Client: The target is a thioredoxin-dependent peroxiredoxin from Alphaproteobacteria, or possibly one domain of it. The site spans loops, helices and strands, and the binder is a nanobody.

Target sequence: MLFFYPTDDTETCTKEACAFSEAVPEFDTRGVKLFGLSKDDLTSHGKFIRKYGLKMPLLSDESTSVINAFGSWGEKSLYGRKYMGTDRSTFIIDPQGQVRAEWRKVRIKNHVTEVLTAVTAFQA

Starting nanobody, numbered sequentially: EVKLVESGGGLVQPGGSLRLSCAASGSDSRPVLMGWYRQTPGKQRDLVADIMDYGSTNYGDSVKGRFTISRDNTKNTVYLQMNSLKPEDTAVYYCYGAFNEEDTYWGQGTQVTVSS

Structure prediction before any mutation:
Amino acid sequence: MLFFYPTDDTETCTKEACAFSEAVPEFDTRGVKLFGLSKDDLTSHGKFIRKYGLKMPLLSDESTSVINAFGSWGEKSLYGRKYMGTDRSTFIIDPQGQVRAEWRKVRIKNHVTEVLTAVTAFQA
Amino acid sequence: EVKLVESGGGLVQPGGSLRLSCAASGSDSRPVLMGWYRQTPGKQRDLVADIMDYGSTNYGDSVKGRFTISRDNTKNTVYLQMNSLKPEDTAVYYCYGAFNEEDTYWGQGTQVTVSS
Repeated sequence: MLFFYPTDDTETCTKEACAFSEAVPEFDTRGVKLFGLSKDDLTSHGKFIRKYGLKMPLLSDESTSVINAFGSWGEKSLYGRKYMGTDRSTFIIDPQGQVRAEWRKVRIKNHVTEVLTAVTAFQA
Repeated sequence: EVKLVESGGGLVQPGGSLRLSCAASGSDSRPVLMGWYRQTPGKQRDLVADIMDYGSTNYGDSVKGRFTISRDNTKNTVYLQMNSLKPEDTAVYYCYGAFNEEDTYWGQGTQVTVSS
């Protein structure tokens, strides 16, 4: 499982990362490995992991090439201003590298539970 | 924790100048948008100016030509040069920094008073 988030150590991104981190045992029981990904560098990721005790790896995509390849890099509007940024998204990827489920423009409320439900359904 | 710290406010005579500074700390990430709003008692906050990390600026109509916004992305710091100040510019000036669509932070505000 791979989740994309905009920014290390901001409030919403921290809530999401911590929620997934707390659920690592549930995903491990189902044989699913968790990975986070953002455009932040490895130094920022290291600080973020240590600060919150995150239990999954964080991948760095500074060029945004992977974020873009997943269709999660796009034009955003903020206070009437346009910029390119990361869409909050989550992907379940099988051992053959195929995307089996995806969530885009994620709202973090109940999201970890939704992903766990989908993972459980695939194993039925 | 992300924090914004403003400085540079104060009392100035009409026609005078002030320079505001605001530094974002607590994250290594660069805010995509930084700027100022201002507020007088009993009114909503009004846009003064903002600046994107790539340099694009926007100004409130009442400050165009008098105020200049700039930023130093290596310090996550935004500056507001205020020239030709008028009594109508008297307000609390609030710095803000937005890191993404969901995470925006505000400073505590700095008082600017333009009076003779």

Consultant: All the structures and binding effects here come from computation, not measurement. Each variant changes the template, the best nanobody so far, and the partners I name for its residues belong to the target.

Client: Tyr96 in CDR3 packs against target Tyr79. Is Y96Q worth pursuing for binding?

Consultant: Yes, it's predicted to bind better, and it becomes the template. Gln96 only grazes Tyr79, and binder Leu33 and Asn58 stop packing on Arg81, so the contacts don't explain the gain.

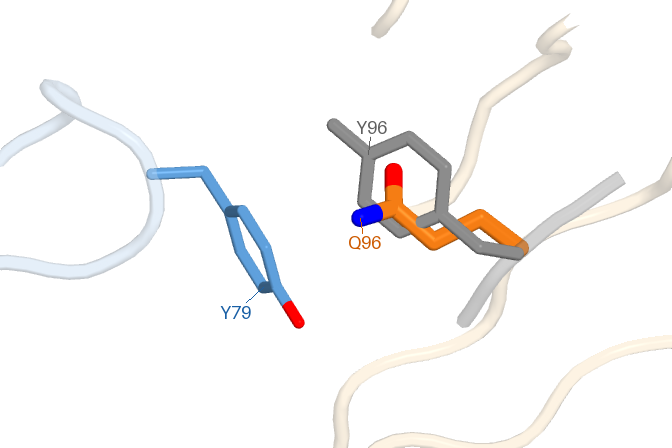
Y96Q beside target Tyr79, with the old side chain gray, the new one orange and target residues blue. Dashes in these pictures mark polar contacts in a single prediction; the description keeps to bonds found in a majority of the models.

Client: In CDR3, Phe99 rests on target Thr7 and Thr10, while Glu102 touches Thr12 and salt-bridges Arg88. If built, would F99M+E102S beat the template?

Consultant: Probably not; it's predicted to fall short. Met99 loses Thr7, and Ser102 trades the salt bridge for a hydrogen bond. Either could be responsible.

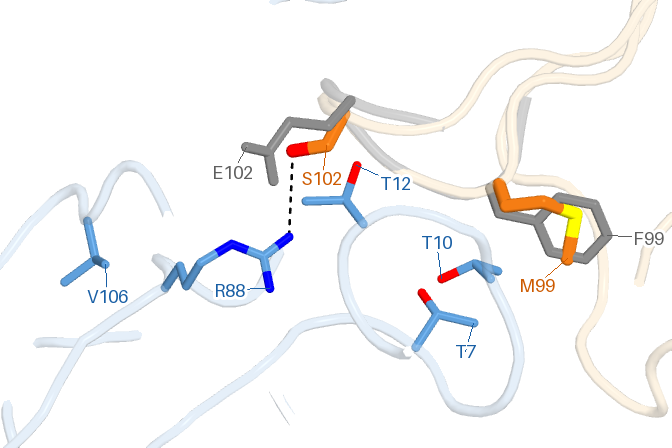
F99M+E102S near target Thr7, Thr10, Thr12 and Arg88.

Client: Is binding preserved if E102Y alone replaces that Arg88 partner?

Consultant: Yes, essentially preserved in the prediction, so the template stays. Tyr102 packs on Pro6, Thr12 and Arg88, which may offset the lost salt bridge.

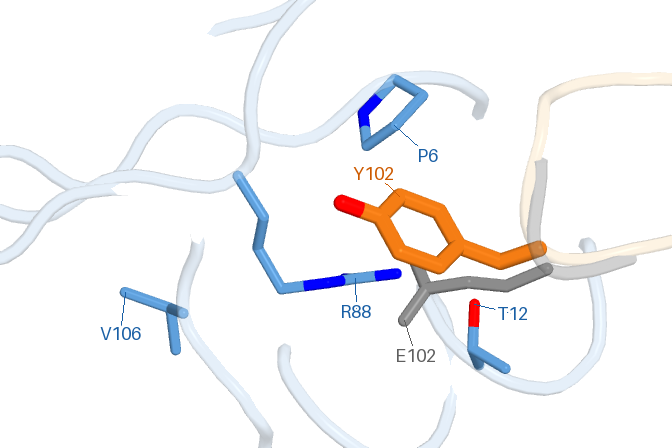
E102Y near target Pro6, Thr12 and Arg88.

Client: Asn100 in CDR3 touches target Pro6 and hydrogen-bonds to Thr7 and Thr10. Which way does affinity move with N100G?

Consultant: Sharply downward, as modelled. Gly100 merely brushes Leu78 and Tyr83. With no side chain it cannot bond to those loop threonines, and it may also loosen CDR3.

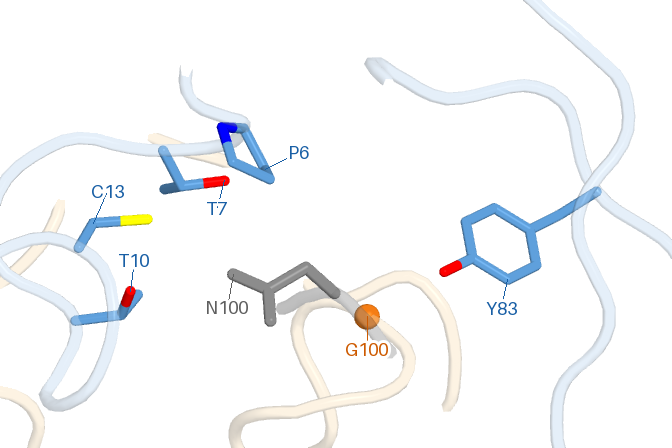
N100G near target Pro6, Thr7 and Thr10.

Client: Asp103 in CDR3 hydrogen-bonds to target Thr10 and Thr12, including Thr12's backbone, and lies against the like-charged Glu11. Does D103I undermine what the template does well?

Consultant: Yes, predicted binding is far worse, and no reliable pose emerges. Isoleucine removes the charge repulsion but cannot accept hydrogen bonds, which seem to matter more.

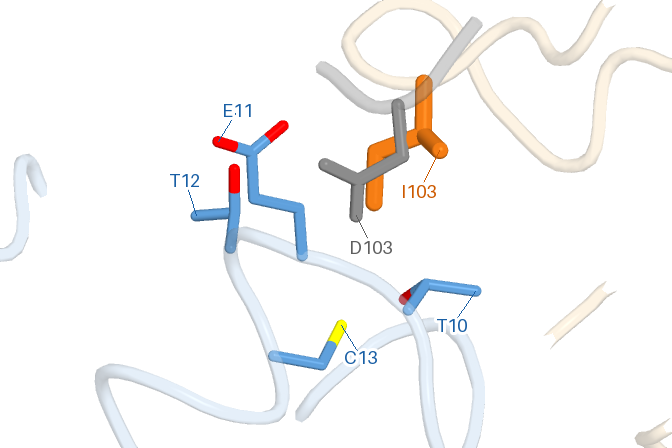
D103I near target Thr10, Glu11 and Thr12.

Client: Is D103L, at the same spot by the threonines, worth pursuing?

Consultant: No, it's expected to bind far worse, again without a trustworthy pose. Leucine roughly matches aspartate's shape, which suggests that shape alone isn't enough.

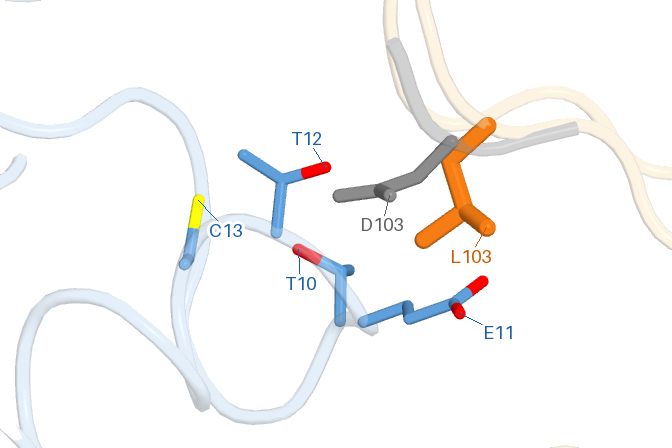
D103L near target Thr10, Glu11 and Thr12.

Client: Ser29 in CDR1 hydrogen-bonds to target Asp40. Would S29T+D103P, which also alters that aspartate in CDR3, outdo the template?

Consultant: Probably not; predicted binding falls far short. Thr29 keeps the Asp40 bond and adds packing on Thr7, but Pro103 scarcely reaches Thr12. I suspect the proline, though this pair doesn't isolate it.

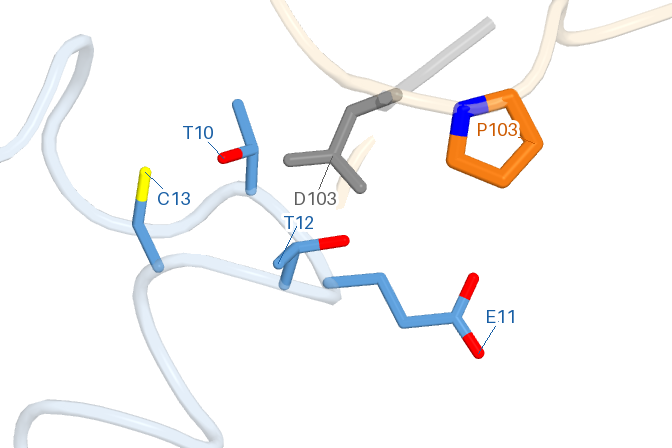
D103P near target Thr10, Glu11 and Thr12.

Client: In CDR3, Ala98 packs on target Leu78, and Tyr105 hydrogen-bonds to Glu11's backbone. Does A98D+Y105L preserve binding?

Consultant: No, computed binding is reduced. Asp98 gains a hydrogen bond to Tyr79, but Leu105 makes no lasting contact. The cost could be the lost backbone bond, or a charge placed against hydrophobic Leu78.

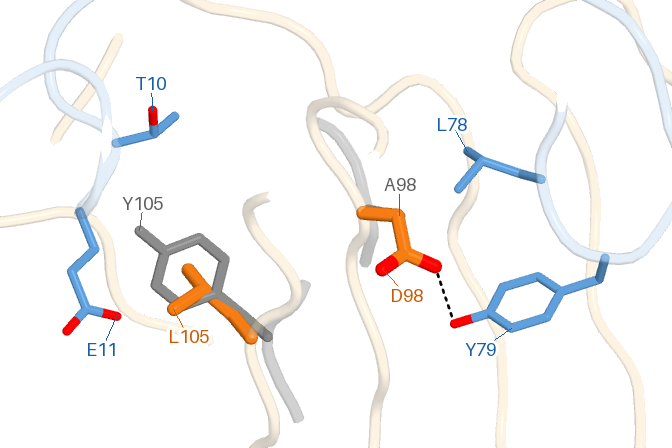
A98D+Y105L near target Glu11, Leu78 and Tyr79.

Client: Back to Asn100, against target Pro6, Thr7 and Thr10. Where does N100W take affinity?

Consultant: Far downward in the prediction, with no dependable pose. Tryptophan is probably too bulky and, like glycine, cannot reproduce the amide's hydrogen bonds.

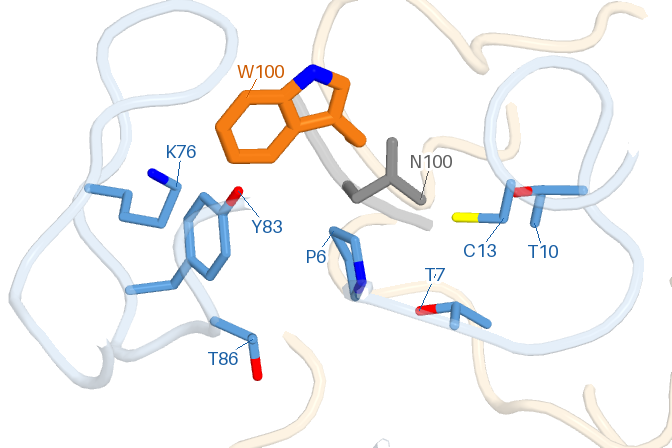
N100W near target Pro6, Thr7 and Thr10.

Client: Ser27 in CDR1 hydrogen-bonds to target Asp8's backbone. Does S27Y undercut the template?

Consultant: Yes, it's predicted to weaken binding. Tyr27 packs on Asp9 and gives up the backbone bond. A small side chain may fit this loop better.

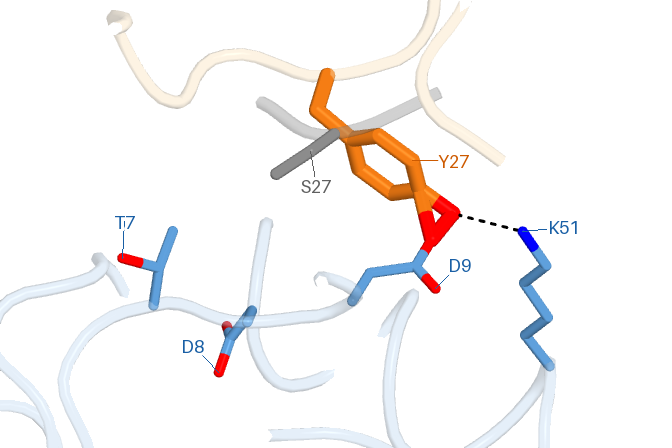
S27Y near target Asp8 and Asp9.

Client: Its neighbour Asp28 salt-bridges Lys47 on a target helix. Is D28I worth taking further?

Consultant: No, modelled binding is worse. Ile28 packs on Asp9, Lys47 and Phe48, and its backbone bonds to Asp9. That apparently doesn't repay losing the salt bridge and binder Ser27's bond to Asp8.

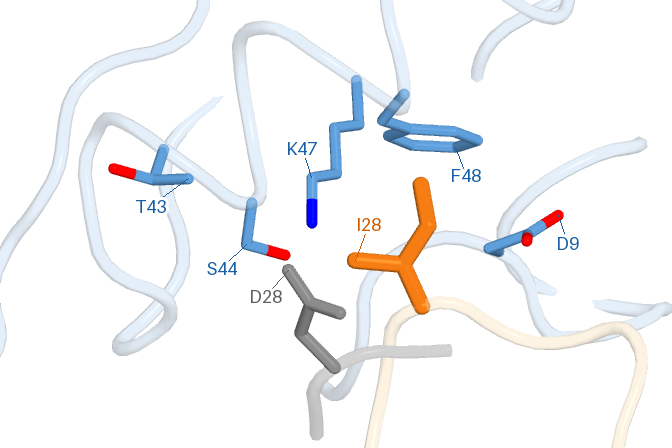
D28I near target Asp9, Lys47 and Phe48.

Client: Return to Phe99, on target Thr7 and Thr10, and Glu102, on Thr12 and Arg88. Would F99Y+E102D beat the template?

Consultant: Most likely, yes. It's predicted to bind better and becomes the template, keeping Y96Q. Both new residues retain the old partners, salt bridge included, so the contacts don't explain the improvement. A shorter acid might hold Arg88 with less flexibility, but neither change can take the credit alone.

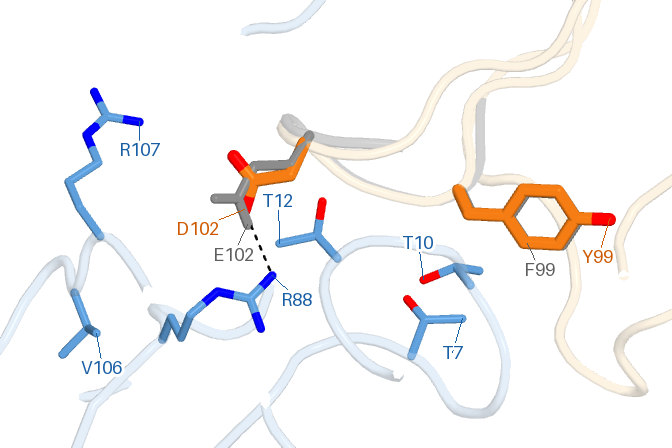
F99Y+E102D near target Thr7, Thr10, Thr12 and Arg88.

Client: Asp103 still bonds to the target threonines, and Tyr105 to Glu11's backbone. Is binding preserved with D103T+Y105D?

Consultant: No, it's predicted to drop greatly, and the pose is unresolved. Threonine may be a poor substitute for the carboxylate, and Asp105 could bring another negative charge near Glu11.

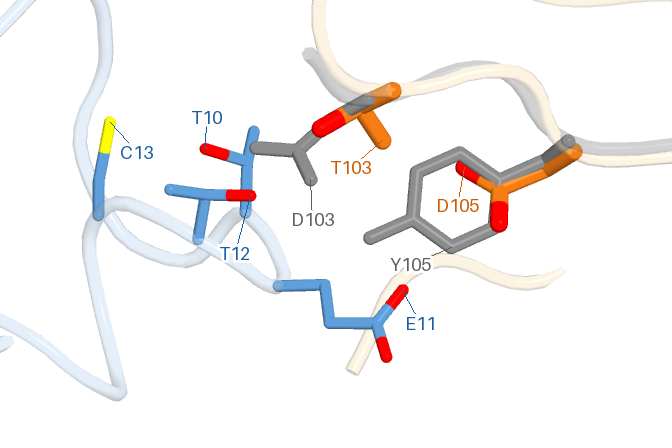
D103T+Y105D near target Thr10, Glu11 and Thr12.

Client: Which way does affinity go with S27R, replacing the serine bonded to target Asp8's backbone?

Consultant: Steeply downward, by prediction. Arg27 keeps that bond, packs on Asp8 and Thr10 and salt-bridges Asp40, but binder Ser29 loses its own Asp40 bond. As with tyrosine, bulk may be the trouble, though the contacts hardly explain so large a drop.

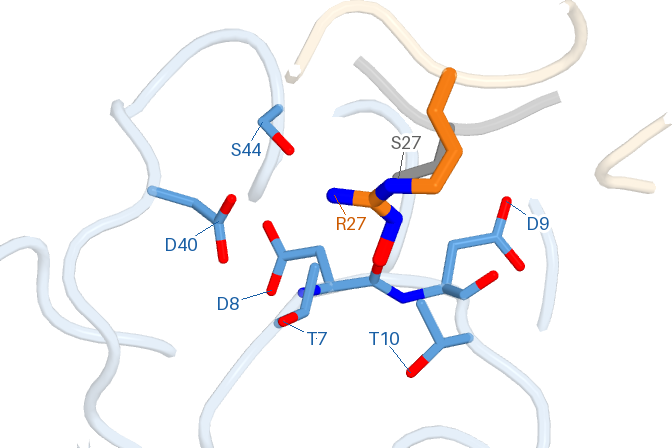
S27R near target Asp8, Thr10 and Asp40.

Client: Asn58 in CDR2 now just skims target Arg81. Does N58K undermine the template?

Consultant: No, predicted binding keeps pace, and the template stays. Lys58 packs on Arg81, and the like charges may cancel any benefit.

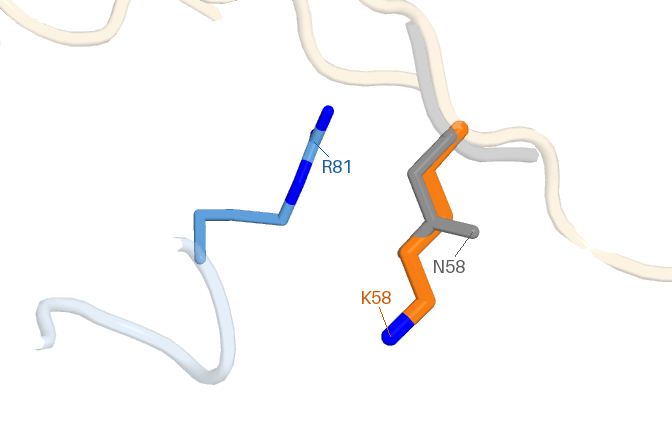
N58K beside target Arg81.

Client: Leu33 in CDR1 packs on target Tyr79, and Ser56 in CDR2 bonds to Arg81 through both side chain and backbone. Is L33S+S56G worth pursuing?

Consultant: No, it's expected to bind worse. Ser33 leaves Tyr79 and barely reaches Leu78, while Gly56 keeps only the backbone bond. Either loss could loosen the hold on this stretch.

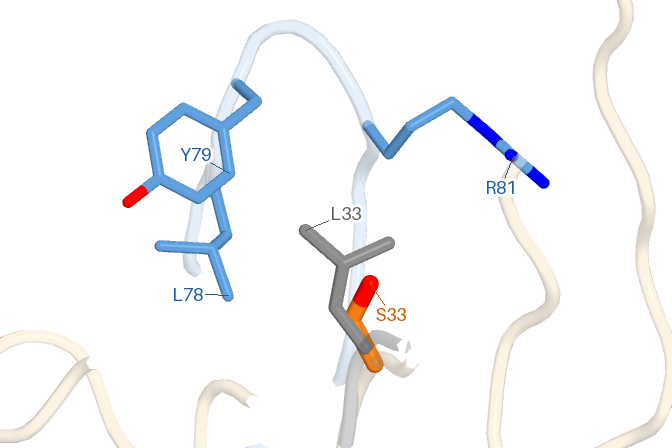
L33S near target Leu78, Tyr79 and Arg81.

Client: If D103F were built, putting a ring where aspartate bonds to target Thr10 and Thr12, would it beat the template?

Consultant: Probably not; it's modelled as far weaker. Phe103 packs only on Glu11, and binder Asn100 loses both threonine bonds too. The aspartate may help hold that whole network in place.

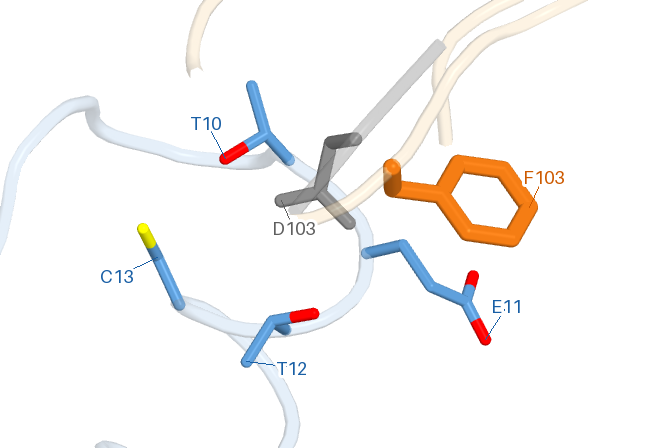
D103F near target Thr10, Glu11 and Thr12.

Client: With Asn58 at the edge of target Arg81 and Tyr105 bonded to Glu11's backbone, does N58I+Y105W preserve binding?

Consultant: No, predicted binding is much reduced. Ile58 packs on Arg81, Trp105 swaps the backbone bond for packing on Thr10, and binder Asn100 loses its Thr10 bond. Disturbing the threonine network is a plausible cause, but the two changes can't be separated.

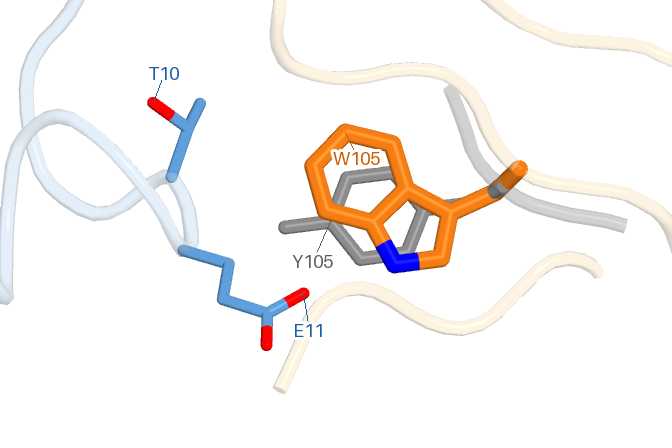
Y105W near target Thr10 and Glu11.

Client: Ile51 in CDR2 has only glancing contact with target Arg81. Which direction does affinity move with I51V?

Consultant: Nowhere; computed affinity stays about level, and the template stands. Val51 is just as peripheral, so the missing methyl group probably matters little.

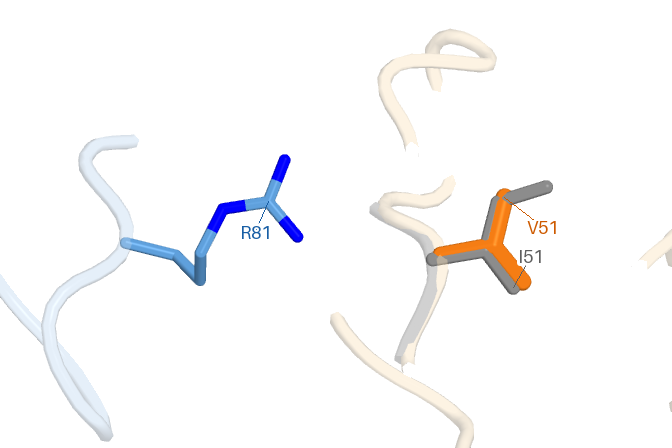
I51V near target Arg81.

Client: Which design comes out best overall?

Consultant: Y96Q+F99Y+E102D. It's predicted to bind far better than the starting nanobody, with moderate confidence in the modelled interface.

Final sequence: EVKLVESGGGLVQPGGSLRLSCAASGSDSRPVLMGWYRQTPGKQRDLVADIMDYGSTNYGDSVKGRFTISRDNTKNTVYLQMNSLKPEDTAVYYCQGAYNEDDTYWGQGTQVTVSS

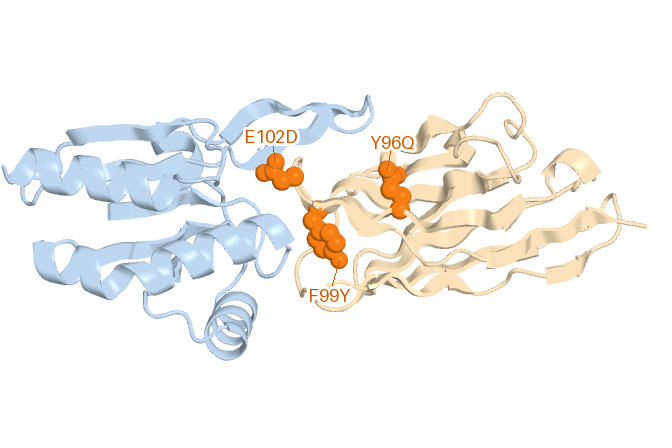
The final complex, with the target pale blue, the binder pale orange and the side chains that differ from the start as orange spheres.

Client: So what does this target want from a binder?

Consultant: Above all, the predictions favor compact polar side chains in CDR3 against target Thr7, Thr10 and Thr12. Binder Asn100 and Asp103 supply those hydrogen bonds, and every variant replacing either fares far worse, even though Asp103 sits beside Glu11. Around them, they favor an aromatic ring at binder position 99, an acid at 102 for Arg88, though tyrosine keeps pace with glutamate there, and glutamine over tyrosine at 96. Tyr105 looks worth keeping, but it's only ever changed in pairs.

In CDR1, they favor small Ser27 against target Asp8's backbone and acidic Asp28 against Lys47. On the target's strands, binder Asp50 and Ser56 hold Arg81 and Glu101 pairs with Lys76, while Leu33 covers nearby Tyr79, though none of these is changed alone. Binder positions 51 and 58 tolerate the single changes tried. The predictions argue against bulk at 27, glycine or tryptophan at 100, hydrophobic residues at 103, and assuming that extra contacts mean tighter binding.